A nanobody against the gamma subunit of toluene-4-monooxygenase hydroxylase

The starting design is a 125-residue nanobody that sits across strands and loops of its target, the gamma subunit of toluene-4-monooxygenase hydroxylase. All structures here are predicted, and every binding outcome is computed from them rather than measured.

Target sequence: MSAFPVHAAFEKDFLVQLVVVDLNDSMDQVAEKVAYHCVNRRVAPREGVMRVRKHRSTELFPRDMTIAESGLNPTEVIDVVFEE

Starting design: AVQLQASGGGFVQPGGSLRLSCAASGFTFGILSMGWFRQAPGKEREFVSAIYWSGGSTYYADSVKGRFTISRDNSKNTVYLQMNSLRAEDTATYYCAAVRSYYDDSGRPDIDRYWGQGTQVTVSS

Modelled complex:
Amino acid sequence: MSAFPVHAAFEKDFLVQLVVVDLNDSMDQVAEKVAYHCVNRRVAPREGVMRVRKHRSTELFPRDMTIAESGLNPTEVIDVVFEE
Amino acid sequence: AVQLQASGGGFVQPGGSLRLSCAASGFTFGILSMGWFRQAPGKEREFVSAIYWSGGSTYYADSVKGRFTISRDNSKNTVYLQMNSLRAEDTATYYCAAVRSYYDDSGRPDIDRYWGQGTQVTVSS
């Protein structure tokens, strides 16, 4: 297991949370792990595709890109947002 | 202004030890994590270790696991990196980093990462 901690800001959540992901996780898997901590707690469930980006970046990571491929470092701040 | 002050670098022989410290100033609340990165000449900066302020969970790069220990002093917003069994490949400039949440002038929450100045660690015979 290649534990990879990130600070994650989920769309419309007011808290940033520590989420531990894996180097082999795709961005879709990262988004699901982050959503697990937020949805049905502070954020209502929502339909739609979730995407991942570096905090405040205008560029979304490809959905099938892994953490290992992303160039992210442990402890980095990421956003999880819904695609329109 | 937020400042990170790193110290404790130096020259040491292989197998030796050093202890780095990093103190954060310019804020008293909002630290989410602190940690260390390093960069050798001609190489990419790489993660070394981090500690999360809530709960105190620690994380280490595989290359340093078992040899380096990160710890903190909650009362001083300070982290320490105890580096044992040092090897030539540990030679690098070591940078302290912190991730902090805050409220901007409009009262909105945000998060930033802050970097300190480097401290040189040289491991050589």
């Amino acid at each position: 297991m290649s534990a990879f901690p990130v600070h994650a800001a989920f769309e419309k959540d007011f808290l940033v949370q520590l989420v531990v992901v894996d180097l082999n996780d795709s961005m879709d898997q990262v988004a699901e792990k982050v959503a697990y901590h937020c949805v049905n707690r502070r954020v209502a469930p929502r339909e739609g595709v979730m995407r991942v980006r570096k905090h405040r970046s205008t560029e979304l990571f490809p959905r099938d890109m892994t953490i290992a491929e992303s160039g992210l470092n442990p402890t980095e701040v990421i956003d999880v947002v819904f695609e329109e | 202004a937020v400042q990170l002050q790193a110290s404790g670098g130096g020259f040491v022989q292989p197998g030796g030890s050093l202890r780095l410290s990093c103190a954060a100033s310019g804020f008293t609340f909002g630290i989410l994590s602190m940690g260390w990165f390093r960069q050798a000449p001609g190489k990419e900066r790489e993660f070394v270790s981090a500690i999360y302020w809530s709960g105190g969970s620690t994380y280490y790069a595989d290359s340093v696991k078992g040899r380096f220990t990160i710890s903190r002093d909650n009362s001083k917003n300070t982290v320490y990196l105890q580096m044992n069994s040092l090897r030539a490949e540990d030679t690098a400039t070591y940078y302290c980093a912190a991730v902090r949440s805050y409220y901007d002038d409009s009262g909105r929450p945000d998060i930033d990462r802050y970097w300190g100045q480097g401290t040189q660690v040289t491991v050589s015979s």

Numbering is sequential along each chain, without an antibody scheme. The binder's Leu32, Ser33, Tyr52 and Val99 surround target His7, while Tyr59 lies against neighbouring strand residues. Framework Phe37 and Phe47 rest on target Asn73 and Pro74. In CDR3, Asp110 meets target His55 and Arg56, Ile111 covers target Val16 and Val77, and Arg113 hydrogen-bonds to target Pro74 and Thr75. Each variant edits the best binder so far, called the parent.

The first variant has glycine in place of Tyr52, a CDR2 residue lying against target Pro5, His7 and Leu18. Predicted affinity is similar, and the parent stays. Glycine only grazes Leu18, which suggests that the ring contributes little net benefit.

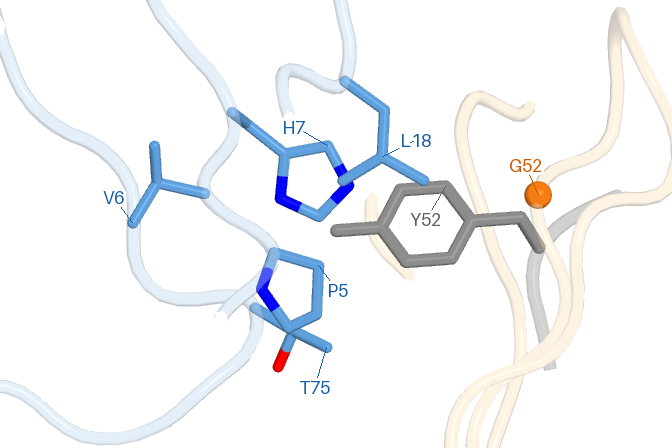
Glycine in place of Tyr52 near target Pro5, His7 and Leu18, with the old residue gray, the new orange and the target blue. Dashes in these pictures mark polar contacts in a single prediction; the text follows the consensus of the predictions, so the two can differ.

Next comes tryptophan in place of Asp112, a CDR3 residue with no persistent target contact. The edit appears to impair predicted binding severely and is dropped. No reliable pose emerges; the bulky indole or the lost charge may disturb the loop.

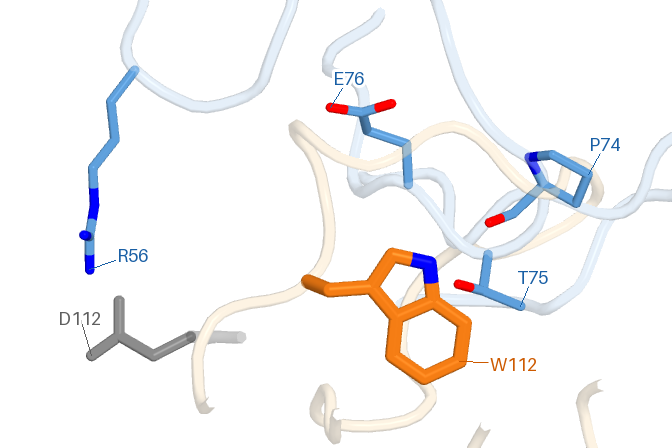
Tryptophan in place of Asp112, overlaid on the parent's pose near target Arg56, Thr75 and Glu76.

One variant combines aspartate in place of Gly56, leucine in place of Tyr103, proline in place of Ile111 and glutamate in place of Asp112. Only Ile111 touches the target, at Val16 and Val77. Variant and parent are predicted to bind about equally, so the parent stands. Proline retains those contacts and adds packing and a backbone hydrogen bond to target His55. Binder Pro109 and Arg113 also gain contacts, without evident net benefit.

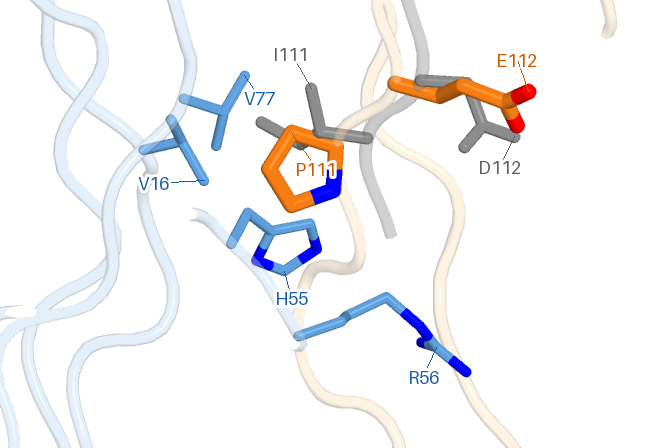
Proline and glutamate in place of Ile111 and Asp112, near target Val16, His55, Arg56 and Val77.

Another has methionine in place of Ser33, arginine in place of Pro109, phenylalanine in place of Asp110 and asparagine in place of Asp112. Ser33 hydrogen-bonds to target His7, and Asp110 pairs with target His55 and Arg56; the others lack steady contacts. This counts as a large downgrade in predicted binding and is discarded. The variant cannot be placed confidently. Crowding at His7 or a more positive loop near Arg56 could be responsible, but neither is isolated.

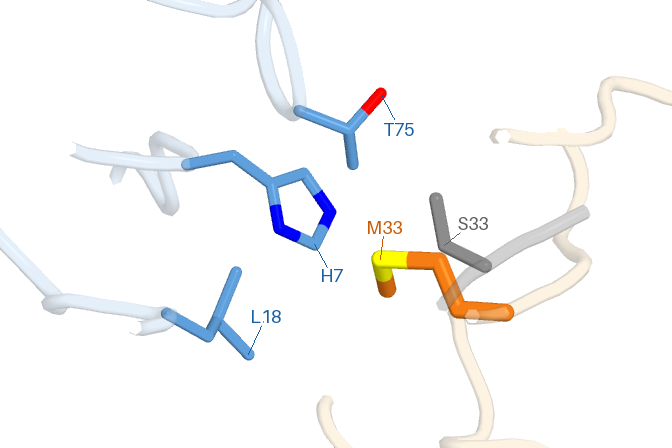
Methionine in place of Ser33, near target His7, Leu18 and Thr75.

In CDR2, valine in place of Tyr52 accompanies phenylalanine in place of Tyr59. Between them, the tyrosines touch target Pro5, His7, Leu18 and Val20. The takeaway is that predicted binding improves, and this becomes the parent. Val52 keeps only Leu18, and Phe59 only Pro5. Less polar side chains may suit this largely hydrophobic patch, though neither edit can be credited alone.

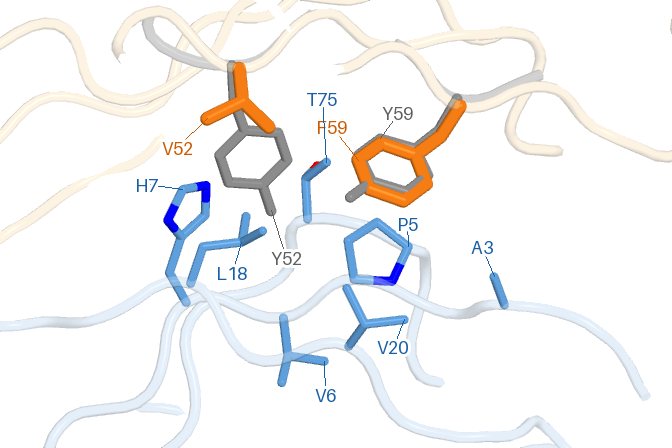
Valine and phenylalanine in place of Tyr52 and Tyr59, near target Pro5, His7, Leu18 and Val20.

The next variant carries lysine in place of Leu32, arginine in place of Tyr102, isoleucine in place of Asp112 and glutamine in place of Arg113. Leu32 touches target His7, and Arg113 bonds to target Pro74 and Thr75. In this parent, Tyr102 hydrogen-bonds to target Arg56 and Asp112 forms a salt bridge with it. Predicted affinity is far lower, and the parent stays. No dependable pose results, plausibly because several polar pairings are disrupted together.

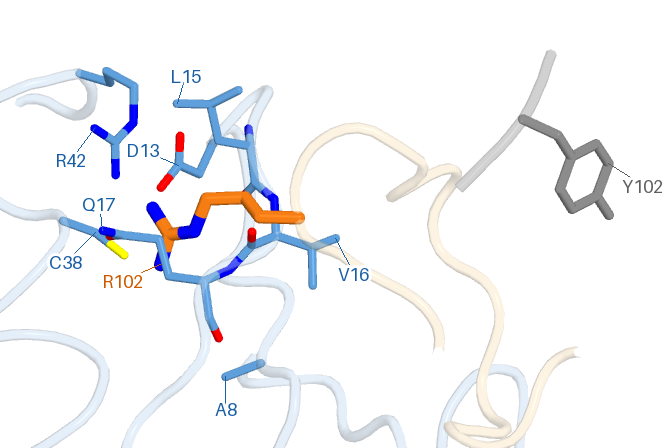
Arginine in place of Tyr102, overlaid on the parent's pose near target Asp13, Leu15 and Val16.

Glutamate in place of Ser33 then joins tyrosine in place of Phe59, valine in place of Ile111 and glutamate in place of Asp112. On the target, Ser33 meets His7, Phe59 meets Pro5, Asp112 meets Arg56, and Ile111 touches His7, Val16, His55 and Val77. The set appears to impair predicted binding and is dropped. Its placement is uncertain; a long, charged side chain beside His7 is one possible cause.

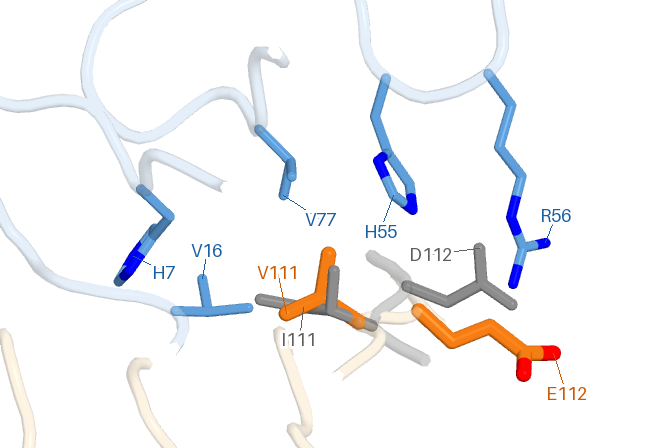
Valine and glutamate in place of Ile111 and Asp112, near target Val16, His55, Arg56 and Val77.

Glutamate in place of Asp112, on its own, lengthens the side chain paired with target Arg56. Variant and parent are expected to bind about equally, so aspartate stays. The salt bridge disappears, as does binder Ile111's contact with target His55, suggesting that neither is essential.

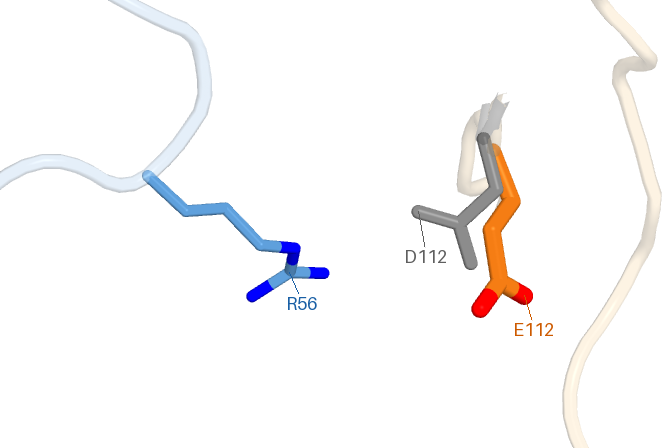
Glutamate in place of Asp112, beside target Arg56.

Alanine in place of Ile111 trims the side chain lying among target His7, Val16, His55 and Val77. Think of it as a predicted upgrade, and it is carried forward. Alanine keeps both valine contacts and makes a backbone hydrogen bond to His55, while binder Leu32 reaches target Val16 and Pro109 reaches target Leu15. Less bulk may let the loop settle closer. The bond alone is a doubtful explanation, since the proline-containing variant also makes it.

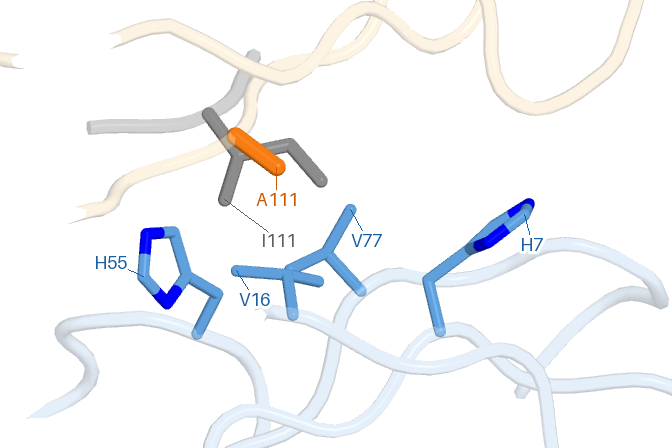
Alanine in place of Ile111, among target His7, Val16, His55 and Val77.

Tyrosine in place of Val99 enlarges a CDR3 residue touching target His7. Predicted binding deteriorates sharply, and valine stays. Tyrosine adds packing with target Thr75 and Val77 and hydrogen bonds to Thr75. However, binder Arg113 loses its bonds to the target backbone at Pro74 and Thr75, and Phe37 leaves target Asn73. The ring seems to displace interactions worth more than those it creates.

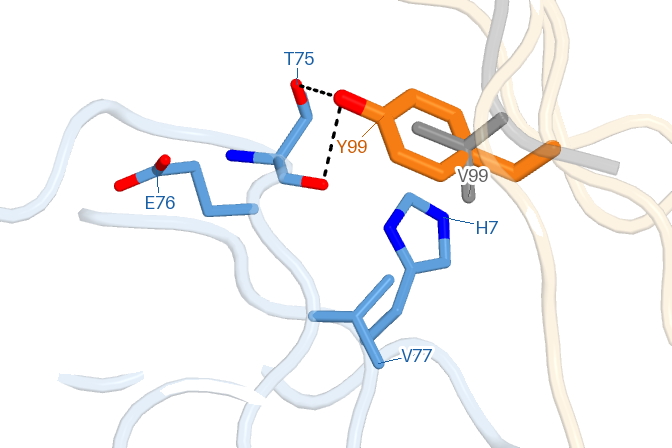
Tyrosine in place of Val99, near target His7, Thr75 and Val77.

Glycine in place of Ser33 removes the CDR1 hydroxyl that bonds to target His7. Computed affinity is far lower, so serine stays. No trustworthy pose remains. This single edit suggests that the hydrogen bond matters, although glycine's flexibility could also contribute.

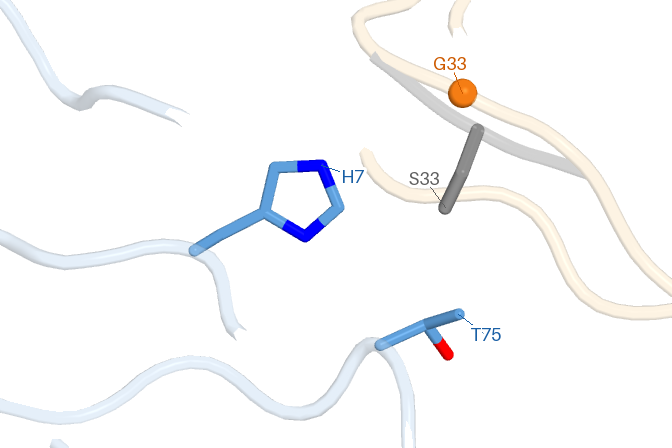
Glycine in place of Ser33, near target His7 and Thr75.

Isoleucine in place of Leu32 moves the branch of a side chain touching target His7 and Val16. It appears to have little effect on predicted binding and is not retained. Both contacts persist, with small shifts elsewhere, so either hydrophobic shape seems to fit.

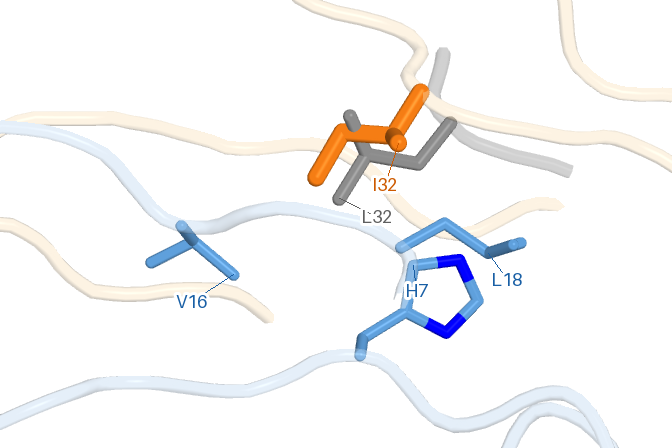
Isoleucine in place of Leu32, near target His7, Val16 and Leu18.

Phenylalanine in place of Pro109 comes with valine in place of Ala111. Proline touches target Phe14 and Leu15; alanine meets target Val16, His55 and Val77. Variant and parent bind about equally in the model, and the parent stands. Phenylalanine additionally reaches Val16, and valine rests against His55 while keeping the backbone bond. This surface apparently accepts extra hydrophobic bulk without rewarding it.

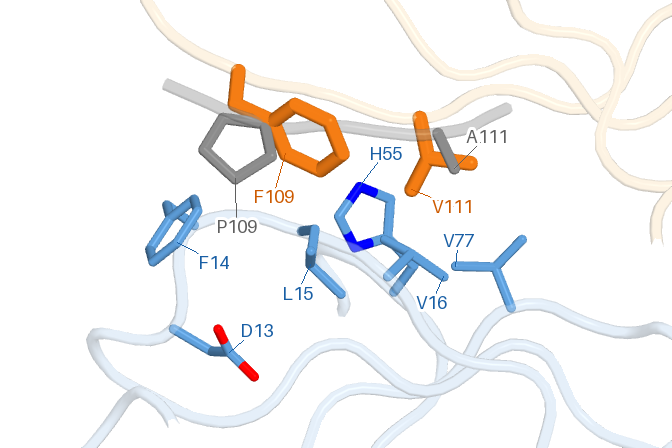
Phenylalanine and valine in place of Pro109 and Ala111, near target Phe14, Leu15, Val16 and His55.

Glycine in place of Ser33 and tyrosine in place of Val99 together alter two partners of target His7. The pair is a large downgrade in predicted binding and is discarded. No convincing pose emerges, and any room freed by glycine apparently fails to compensate for the ring.

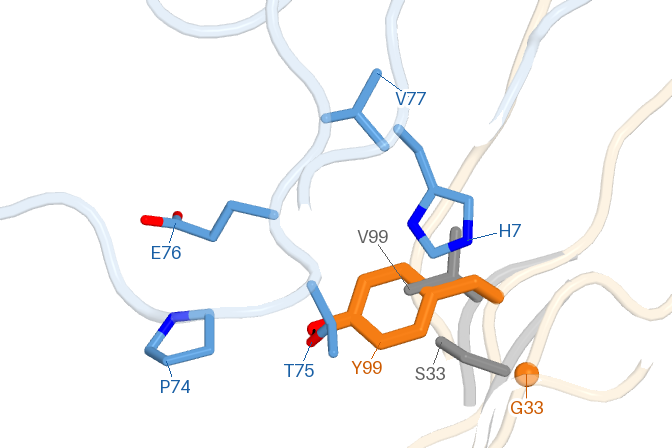
Glycine and tyrosine in place of Ser33 and Val99, near target His7, Thr75 and Val77.

Valine in place of Ala111 now comes alone, at the contact with target Val16, His55 and Val77. Predicted binding holds steady, and alanine stays. Valine keeps the backbone bond and adds packing against His55, perhaps offset by binder Pro109 losing target Leu15 and Arg113 losing its bond to target Pro74.

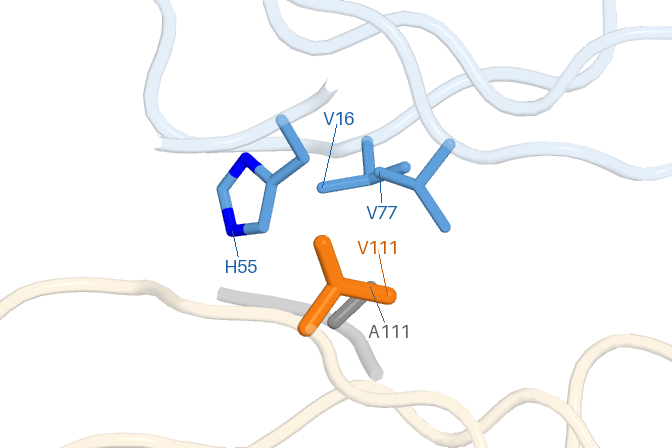
Valine in place of Ala111, near target Val16, His55 and Val77.

Valine in place of Thr28 swaps a hydroxyl for a methyl at a CDR1 position with no lasting target contact. Predicted affinity is higher, and the variant becomes the parent. Valine also stays clear of the target. Binder Pro109 gains target Asp13 and Arg113 loses its bond to target Pro74, but these shifts do not explain the gain.

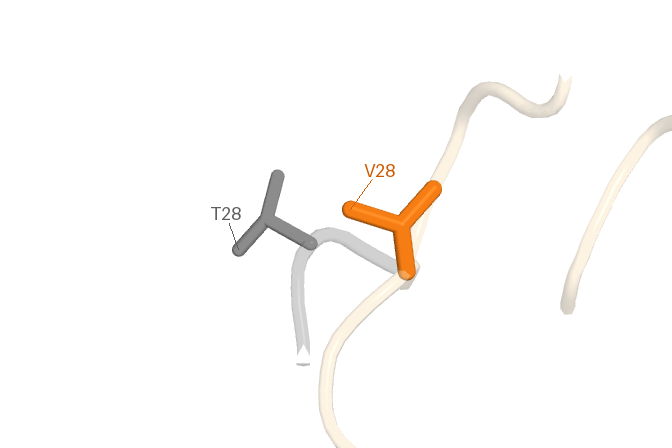
Valine in place of Thr28, with no target residue near enough to show.

Another variant has glutamate in place of Ser54, tyrosine in place of Phe59, leucine in place of Pro109 and phenylalanine in place of Asp110. Ser54 has no steady partner, and Phe59 touches target Pro5. Pro109 touches target Asp13, Phe14 and Leu15, while Asp110 bonds to target His55 and Arg56. The set appears to improve predicted binding and is kept. Glu54 makes no steady contact, Tyr59 keeps Pro5, Leu109 covers target Phe14, Leu15 and Val16, and Phe110 lies against Arg56. Hydrophobic packing and a possible cation–π interaction may outweigh the lost polar bonds, though no edit is isolated.

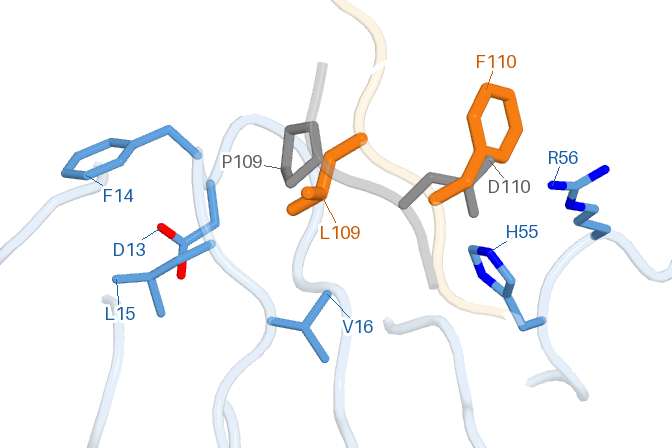
Leucine and phenylalanine in place of Pro109 and Asp110, near target Phe14, Leu15, Val16 and Arg56.

This variant is the best overall, with a confidently modelled interface and far better predicted binding than the start. It carries Val28, Val52, Glu54, Leu109, Phe110 and Ala111, with Tyr59 restored.

Final design: AVQLQASGGGFVQPGGSLRLSCAASGFVFGILSMGWFRQAPGKEREFVSAIVWEGGSTYYADSVKGRFTISRDNSKNTVYLQMNSLRAEDTATYYCAAVRSYYDDSGRLFADRYWGQGTQVTVSS

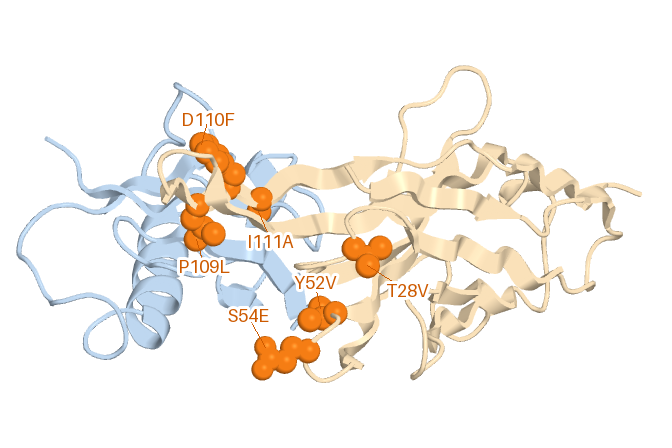
The final complex, with the target pale blue, the binder pale orange and side chains that differ from the start as orange spheres.

Around target His7, the predictions favor serine at binder position 33, compact valine at 99 and leucine or isoleucine at 32. They favor alanine or valine at 111, covering target Val16 and Val77 while the backbone bonds to His55. A hydrophobic residue at 109 suits target Phe14 through Val16. Target Arg56 accommodates binder Tyr102, Phe110 and Asp112, though neither salt bridge seen there seems indispensable. Binder Phe37, Phe47 and Arg113 hold the target loop from Asn73 to Thr75. Valine at 52 with an aromatic residue at 59 suits the strands, and valine at 28 is favored for unclear reasons.

The predictions disfavor glycine at 33, tyrosine at 99 and tryptophan at 112. Larger residues at 33 and the removal of several polar partners also fare poorly, although that evidence comes only from combined edits.